User: A tryptophan on one of the target's helices lies against the last helix of my 70-residue minibinder. The target is alpha-ribazole phosphatase from Bacteroidota.

Target sequence: MEIHLIRHTAVENPENLCYGFAEMPLRENYVEDCKALDLGEEFDLVISSPSERCCLVGDHFKFDYTTDERLREMNFGSWEMKKWSEIPEKEINPWYQDFVNVKVPDGESLLDMEVRVSEFWKELTRRKDVSKVLIVTHGGVIRLIIRQILQFPLENLFHIQIDYGRKVIIRVSEDHVFIKGMNI

Starting binder: MSRERLKKKAEKILETYKDDDPSYKNKRLQRIVKPFFPRLGLDYKKFIEVLKSKKGLRALAALAFNEIFE

The two are predicted to dock like this:
């Protein structure tokens, strides 16, 4: 199986809002960003995050995609759509000390997110009926999938660069997994 | 594009941050922010000064978390 993981195209966030589950519009010229993507390959299966910013990419290419809730970006709960500077220190300080294990109020921890992303990945890689898959998702999800393969500590996600509109290509076979490209 | 945009945001933080705790230390948050230094386009001495500032470090951390989870 060959799996293409693409991060959605750029979002306009001049206020530096915190968000993950909340809807944020793609920037005004997102059609031009999509045109710059070379997705001329045929895919047997296309799965998207339900987030509008991911679905719009799938819609642009007219893919017959399904959605999976496990492909959503991190749930920032009560912090969604707040400026990072406006999040109460009583809430964000414990999270800064341990964002892996500490849940965002009404949200998830990075560990909670890793669990749902890992379950999706295990389910996908067990399939034998598809050979080429496209996944349209978010930066955090892609990094957690790379972690499933490389098994690095969760706090080390910040060492991986995956830009907007870039992809990771992974080959999965019976006996091995191989990262063919990163940030391409 | 995203590098140039990130650089501009970082430069604005340098111009506008005021430190309310100049002795603030958060080694874990610094570890999150440090990998972004090559992408921020900041002078190294200024970057180190910002890492020691509570407001400065938190502003750079916001950029880093958004870069990961946007």

How should I read your answers?

Advisor: Every structure and binding effect here is computed, not measured. Each mutant carries substitutions in the binder and is compared with the template, the best design so far.

User: How does Leu29→Met/Ile32→Tyr/Arg58→His/Phe65→Met bind compared with the template?

Advisor: More weakly, by prediction. His58 loses the hydrogen bond to target Asn93. Met65 stays among the target's aromatic rings but no longer reaches Tyr96. Either loss could matter, and neither is isolated.

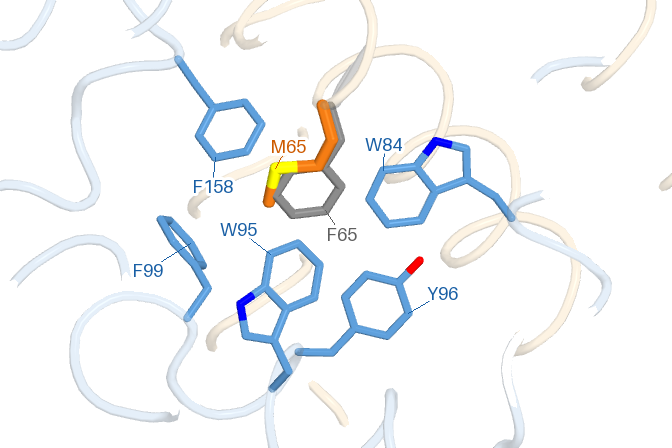
Phe65→Met amid target Trp84, Trp95, Tyr96, Phe99 and Phe158, with the old side chain gray, the new one orange and target residues blue. Only one of the repeated predictions is pictured each time, with dashes for its possible hydrogen bonds; some don't hold up in repeat predictions, and the text doesn't count them.

User: With Lys9→Pro/Leu29→Ala/Ile32→Val/Arg39→Ala, would binding get stronger?

Advisor: No, it is predicted to weaken. Ala29 and Val32 keep their aromatic partners, but Pro9 gives up hydrogen bonds to target Asn13 and Asn16, and Ala39 leaves target Gln161. Proline may also strain the first helix.

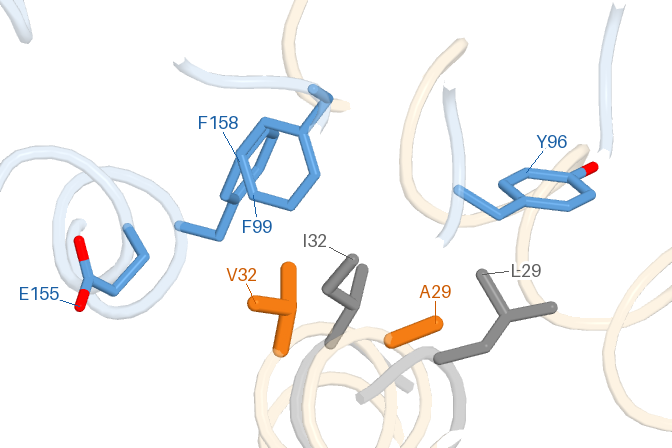
Ile32→Val and Leu29→Ala near target Tyr96, Phe99 and Phe158.

User: What affinity change is expected for Arg5→Glu/Arg28→Phe/Ala62→Met/Ile68→Lys?

Advisor: A large decrease is predicted, with no reliable pose. Arg5 pairs with target Glu12, which a glutamate could repel. Ile68 rests against target Arg143 and Phe158, plausibly a poor place for a positive charge.

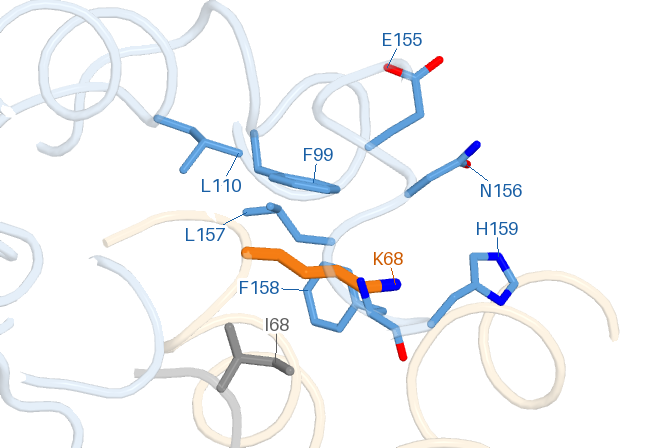
Ile68→Lys, laid onto the earlier design's pose, near target Phe99, Leu157 and Phe158.

User: Before I order Leu29→Phe/Ala62→Ile, does it hurt binding?

Advisor: Yes, predicted binding suffers badly, and the placement is uncertain. In the template, Leu29 touches target Tyr96 and Ala62 touches target Trp84. Both replacements are bulkier, so crowding is a possible cause.

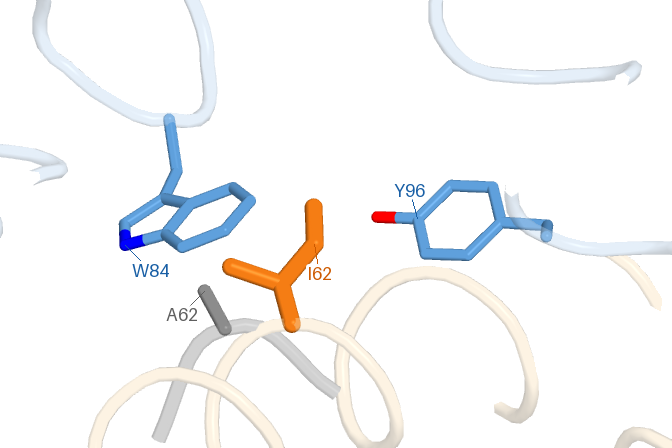
Ala62→Ile beside target Trp84 and Tyr96.

User: Is Arg58→Lys a help, a hindrance or neither?

Advisor: Neither, in the predictions. Lysine still lies against target Tyr96 and trades the hydrogen bond to Asn93 for a salt bridge with Glu89. Either long, positive side chain seems to suit this spot.

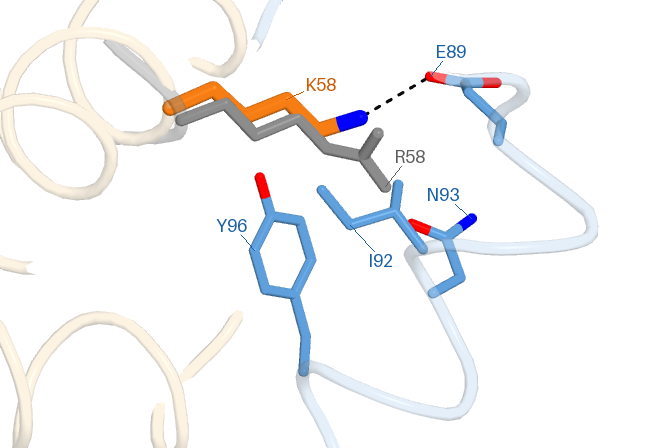
Arg58→Lys near target Glu89, Asn93 and Tyr96.

User: Does Arg28→Glu/Glu70→Arg strengthen the binder's hold?

Advisor: No, modelled binding gets weaker. Glu28 loses the hydrogen bond to the backbone of target Gln97. At the binder's tip, Arg70 drops the side-chain bonds to target Asn13 and Tyr164 and brings a positive charge near target Arg7, which may be unfavorable.

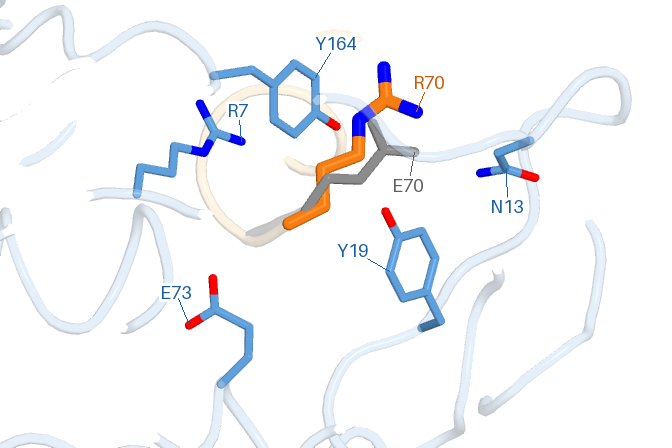
Glu70→Arg near target Arg7, Asn13, Tyr19 and Tyr164.

User: How does Arg28→Leu/Arg39→Gln compare with the template?

Advisor: It is predicted to bind about equally well. Leu28 exchanges target Gln97 for Phe99, and binder Asn26 gains a hydrogen bond to the backbone of target Tyr96, while Gln39 only grazes target Gln161. The template stays.

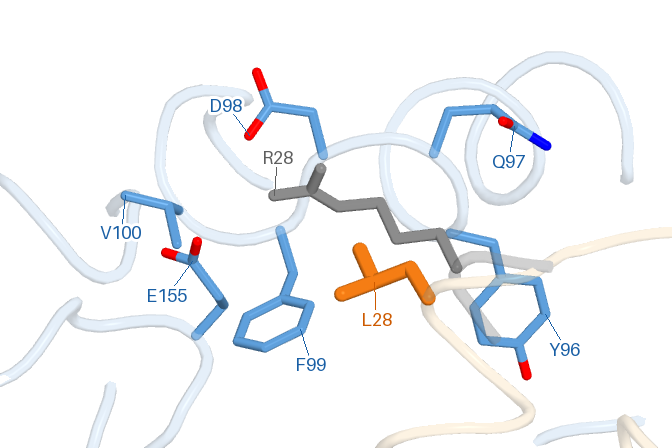
Arg28→Leu near target Tyr96, Gln97 and Phe99.

User: Would Arg28→Leu alone make binding stronger?

Advisor: Yes, it is predicted to, and this becomes the template. Leucine again meets target Phe99, and a nonpolar side chain probably suits that ring better. The Asn26 bond returns, and binder Arg31 gains one to target Asn156. Gln39 apparently offsets the benefit in the previous mutant.

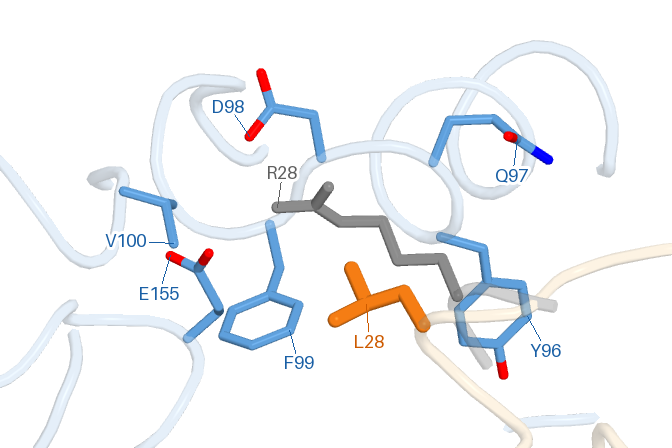
Arg28→Leu alone, beside target Gln97 and Phe99.

User: What is the expected affinity change for Leu63→Met/Asn66→Glu/Glu67→Ala/Glu70→Asp?

Advisor: A predicted decrease. Glu66 bonds to target Asn13 but abandons Trp84 and the Leu17 backbone; unlike asparagine, its charged side chain cannot donate hydrogen bonds. That may outweigh Asp70's new bonds, including a salt bridge with target Arg53.

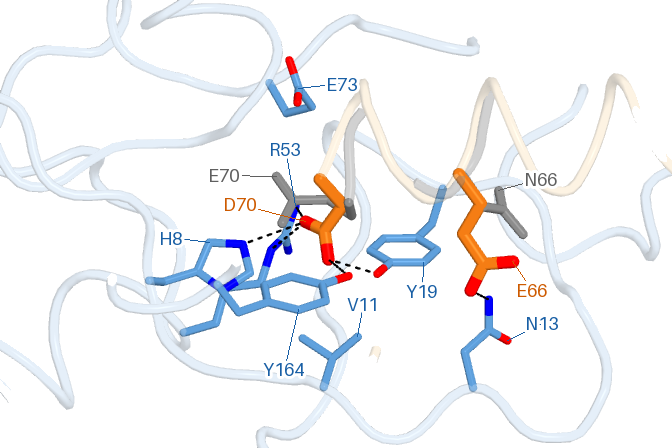
Glu70→Asp and Asn66→Glu near target His8, Asn13, Tyr19 and Arg53.

User: Does Arg31→Tyr/Ile32→Lys/Ala64→Tyr/Phe69→Thr hurt binding?

Advisor: Yes, severely in the prediction, which finds no dependable pose. Phe69 fills a pocket lined by target Glu73, Met74, Phe76, Leu110 and Gly140, probably too roomy for threonine. Lys32 also puts a charge where isoleucine meets target Phe99 and Phe158, so the cause is unsettled.

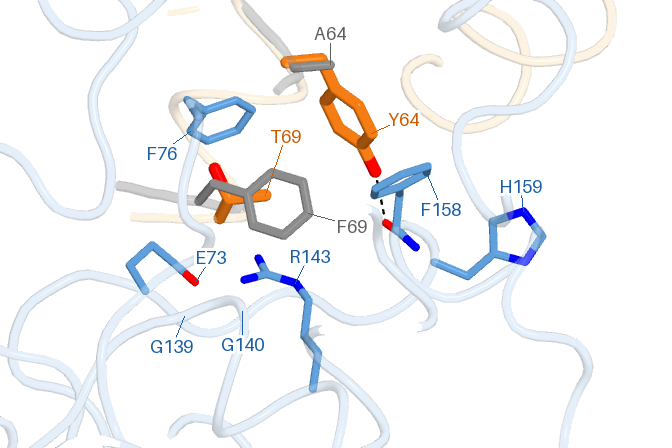
Phe69→Thr and Ala64→Tyr near target Phe76, Gly140 and Phe158.

User: What is your verdict on Arg31→Ile/Ile68→Asn?

Advisor: A major hindrance to predicted binding, with no trustworthy placement. Isoleucine cannot make Arg31's hydrogen bond to target Asn156, and polar asparagine probably replaces Ile68's packing against target Phe158 poorly.

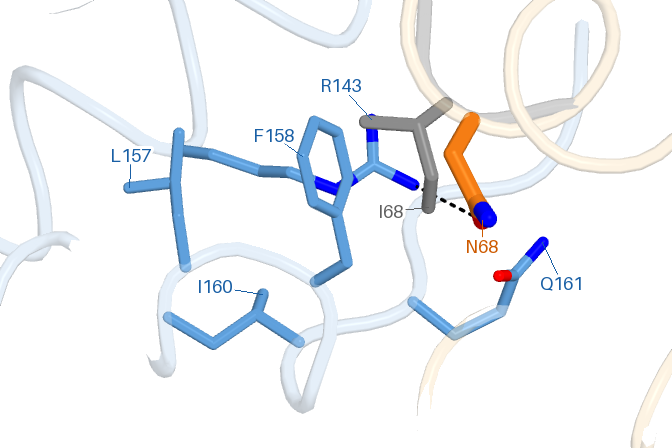
Ile68→Asn near target Arg143, Leu157 and Phe158.

User: Does Ile32→Val/Phe37→Leu/Gly56→Ala/Ala62→Ser strengthen binding?

Advisor: Yes, according to the prediction, and all four enter the template. Ser62 stays small against target Trp84 while adding a hydrogen bond to Asn16. Val32 still touches target Phe99 and Phe158. Leu37 and Ala56 make no lasting target contact, though alanine may steady its helix. No single substitution can take the credit.

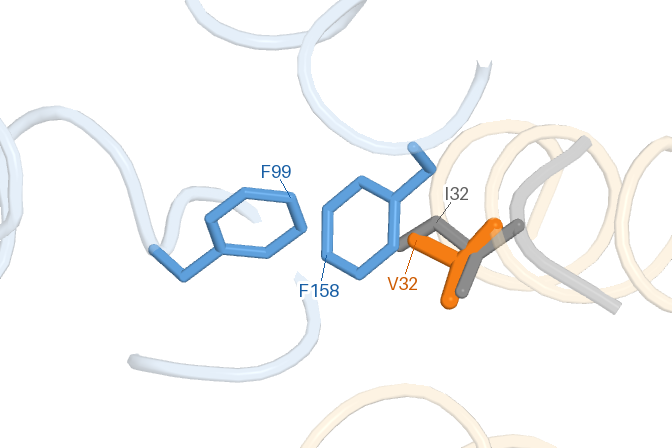
Ile32→Val beside target Phe99 and Phe158.

User: Describe how Leu28→Thr/Ile68→Asp binds relative to the template.

Advisor: Far more weakly, by prediction. Thr28 still touches target Phe99 and Asp68 gains a salt bridge with target Arg143, so the contacts alone don't explain it. Burying a charge beside target Phe158 may cost more than the bridge returns.

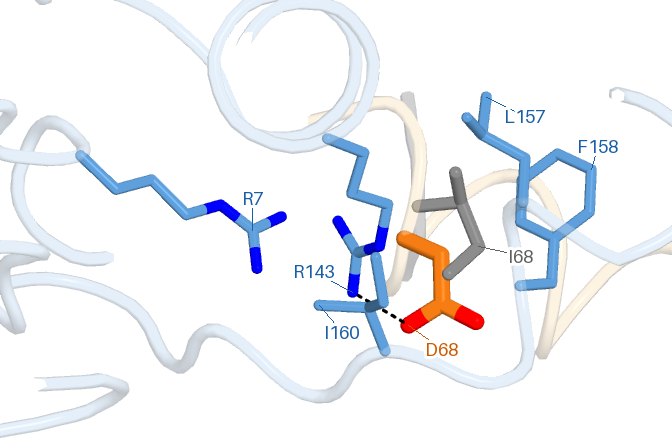
Ile68→Asp near target Arg143, Leu157 and Phe158.

User: If the binder carried Pro35→Thr/Glu70→Ser, would binding get stronger?

Advisor: Yes, predicted binding improves, and both are carried forward. Ser70 loses target Asn13 but keeps its bond to Tyr164, and adds a side-chain bond to Arg7 and backbone bonds to Glu73 and Gly139. A small residue may let the tip seat better. Thr35 keeps target Phe158, and removing proline could also relax the second helix.

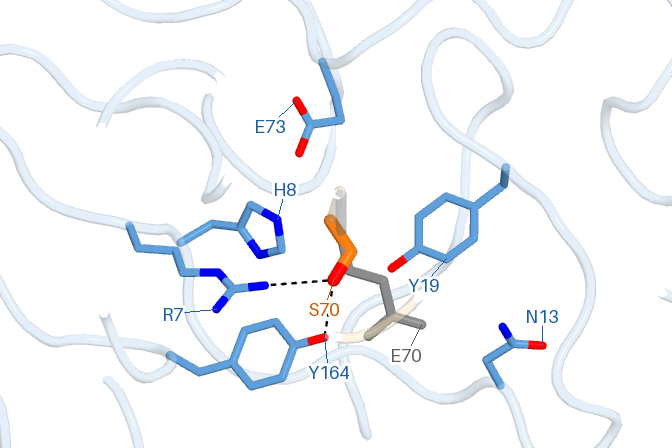
Glu70→Ser near target Arg7, Tyr19, Glu73 and Tyr164.

User: What happens to the expected affinity with Asn26→Ser/Arg39→Gln?

Advisor: It is predicted to fall sharply. The shorter Ser26 loses the hydrogen bond to the backbone of target Tyr96. Gln39 still touches target Gln161 but gives up a bond to the Phe158 backbone.

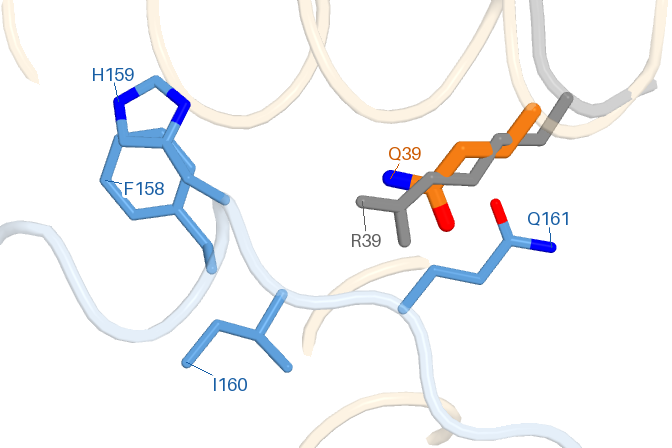
Arg39→Gln near target Phe158, His159 and Gln161.

User: Does Arg39→Gln by itself hurt binding?

Advisor: No, it is essentially neutral in the prediction. Losing the bond to target Phe158 may be balanced by removing a positive charge near target Arg143. This points to Asn26→Ser, at least alongside Gln39, as the source of the previous drop.

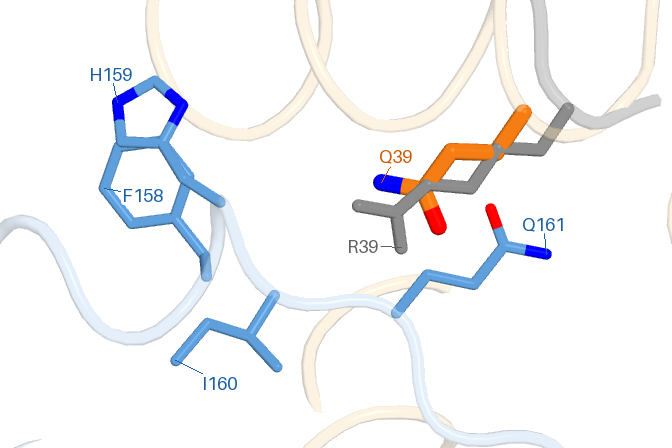
Arg39→Gln alone, beside target Phe158 and Gln161.

User: Is Arg39→Gln/Glu67→Asp a help or a hindrance?

Advisor: Neither, as modelled, so the template stays. Gln39 behaves as before. Position 67 bonds to target Arg7 through its own backbone, which aspartate preserves.

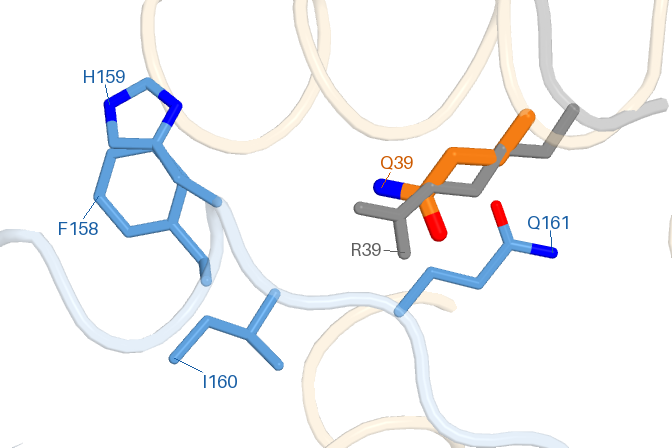
Arg39→Gln, in the mutant with Glu67→Asp, near target His159 and Gln161.

User: Does Lys25→His/Arg31→Leu/Val32→Leu/Arg58→Met tighten the hold?

Advisor: No, computed binding weakens. Leu31 keeps target Phe158 but loses the salt bridge to Glu155 and the bond to Asn156. Met58 keeps target Tyr96 but loses Glu89 and Asn93. Both arginines seem to contribute through their charged tips, though neither is changed alone here.

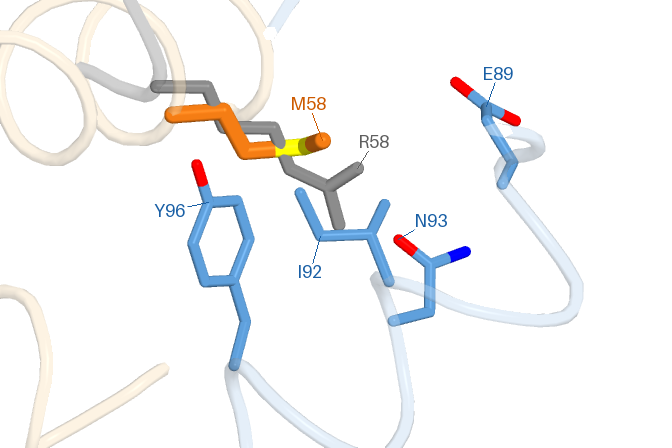
Arg58→Met near target Glu89, Asn93 and Tyr96.

User: Which design comes out best overall?

Advisor: The one with Arg28→Leu/Ile32→Val/Pro35→Thr/Phe37→Leu/Gly56→Ala/Ala62→Ser/Glu70→Ser. It is predicted to bind far better than the start, with a confidently modelled interface.

Final binder: MSRERLKKKAEKILETYKDDDPSYKNKLLQRVVKTFLPRLGLDYKKFIEVLKSKKALRALASLAFNEIFS

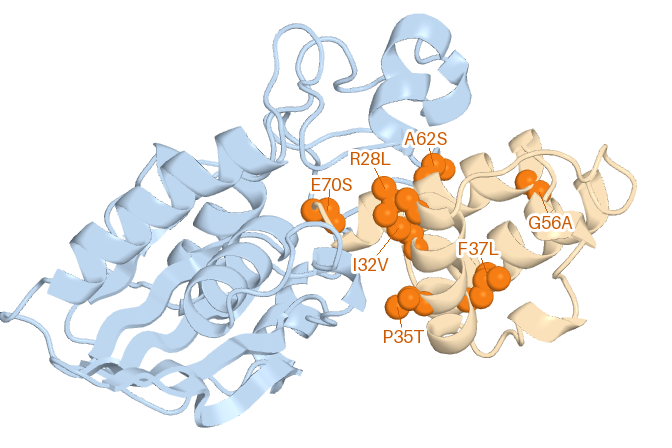
The whole final complex, with the target pale blue, the binder pale orange and side chains that differ from the start as orange spheres.

User: What does this target want from a binder?

Advisor: The predictions favor nonpolar packing at the core: binder Phe65 among target Trp84, Trp95, Tyr96 and Phe99, Ile68 against Phe158, and Phe69 in the pocket by Phe76 and Leu110. Leucine at binder position 28, facing target Phe99, is the only gain shown by a single substitution.

Around that core, they favor small serines at binder positions 62 and 70, and asparagines at 26 and 66 that bond to the target's backbone. They also favor positive side chains at 31 and 58, facing target Glu155 and Glu89. Position 58 accepts lysine, and 67 accepts aspartate.

They argue against polar or charged residues at 68, bulk at 62, and shrinking Phe69 or Asn26, although each of these warnings comes from mutants with several substitutions.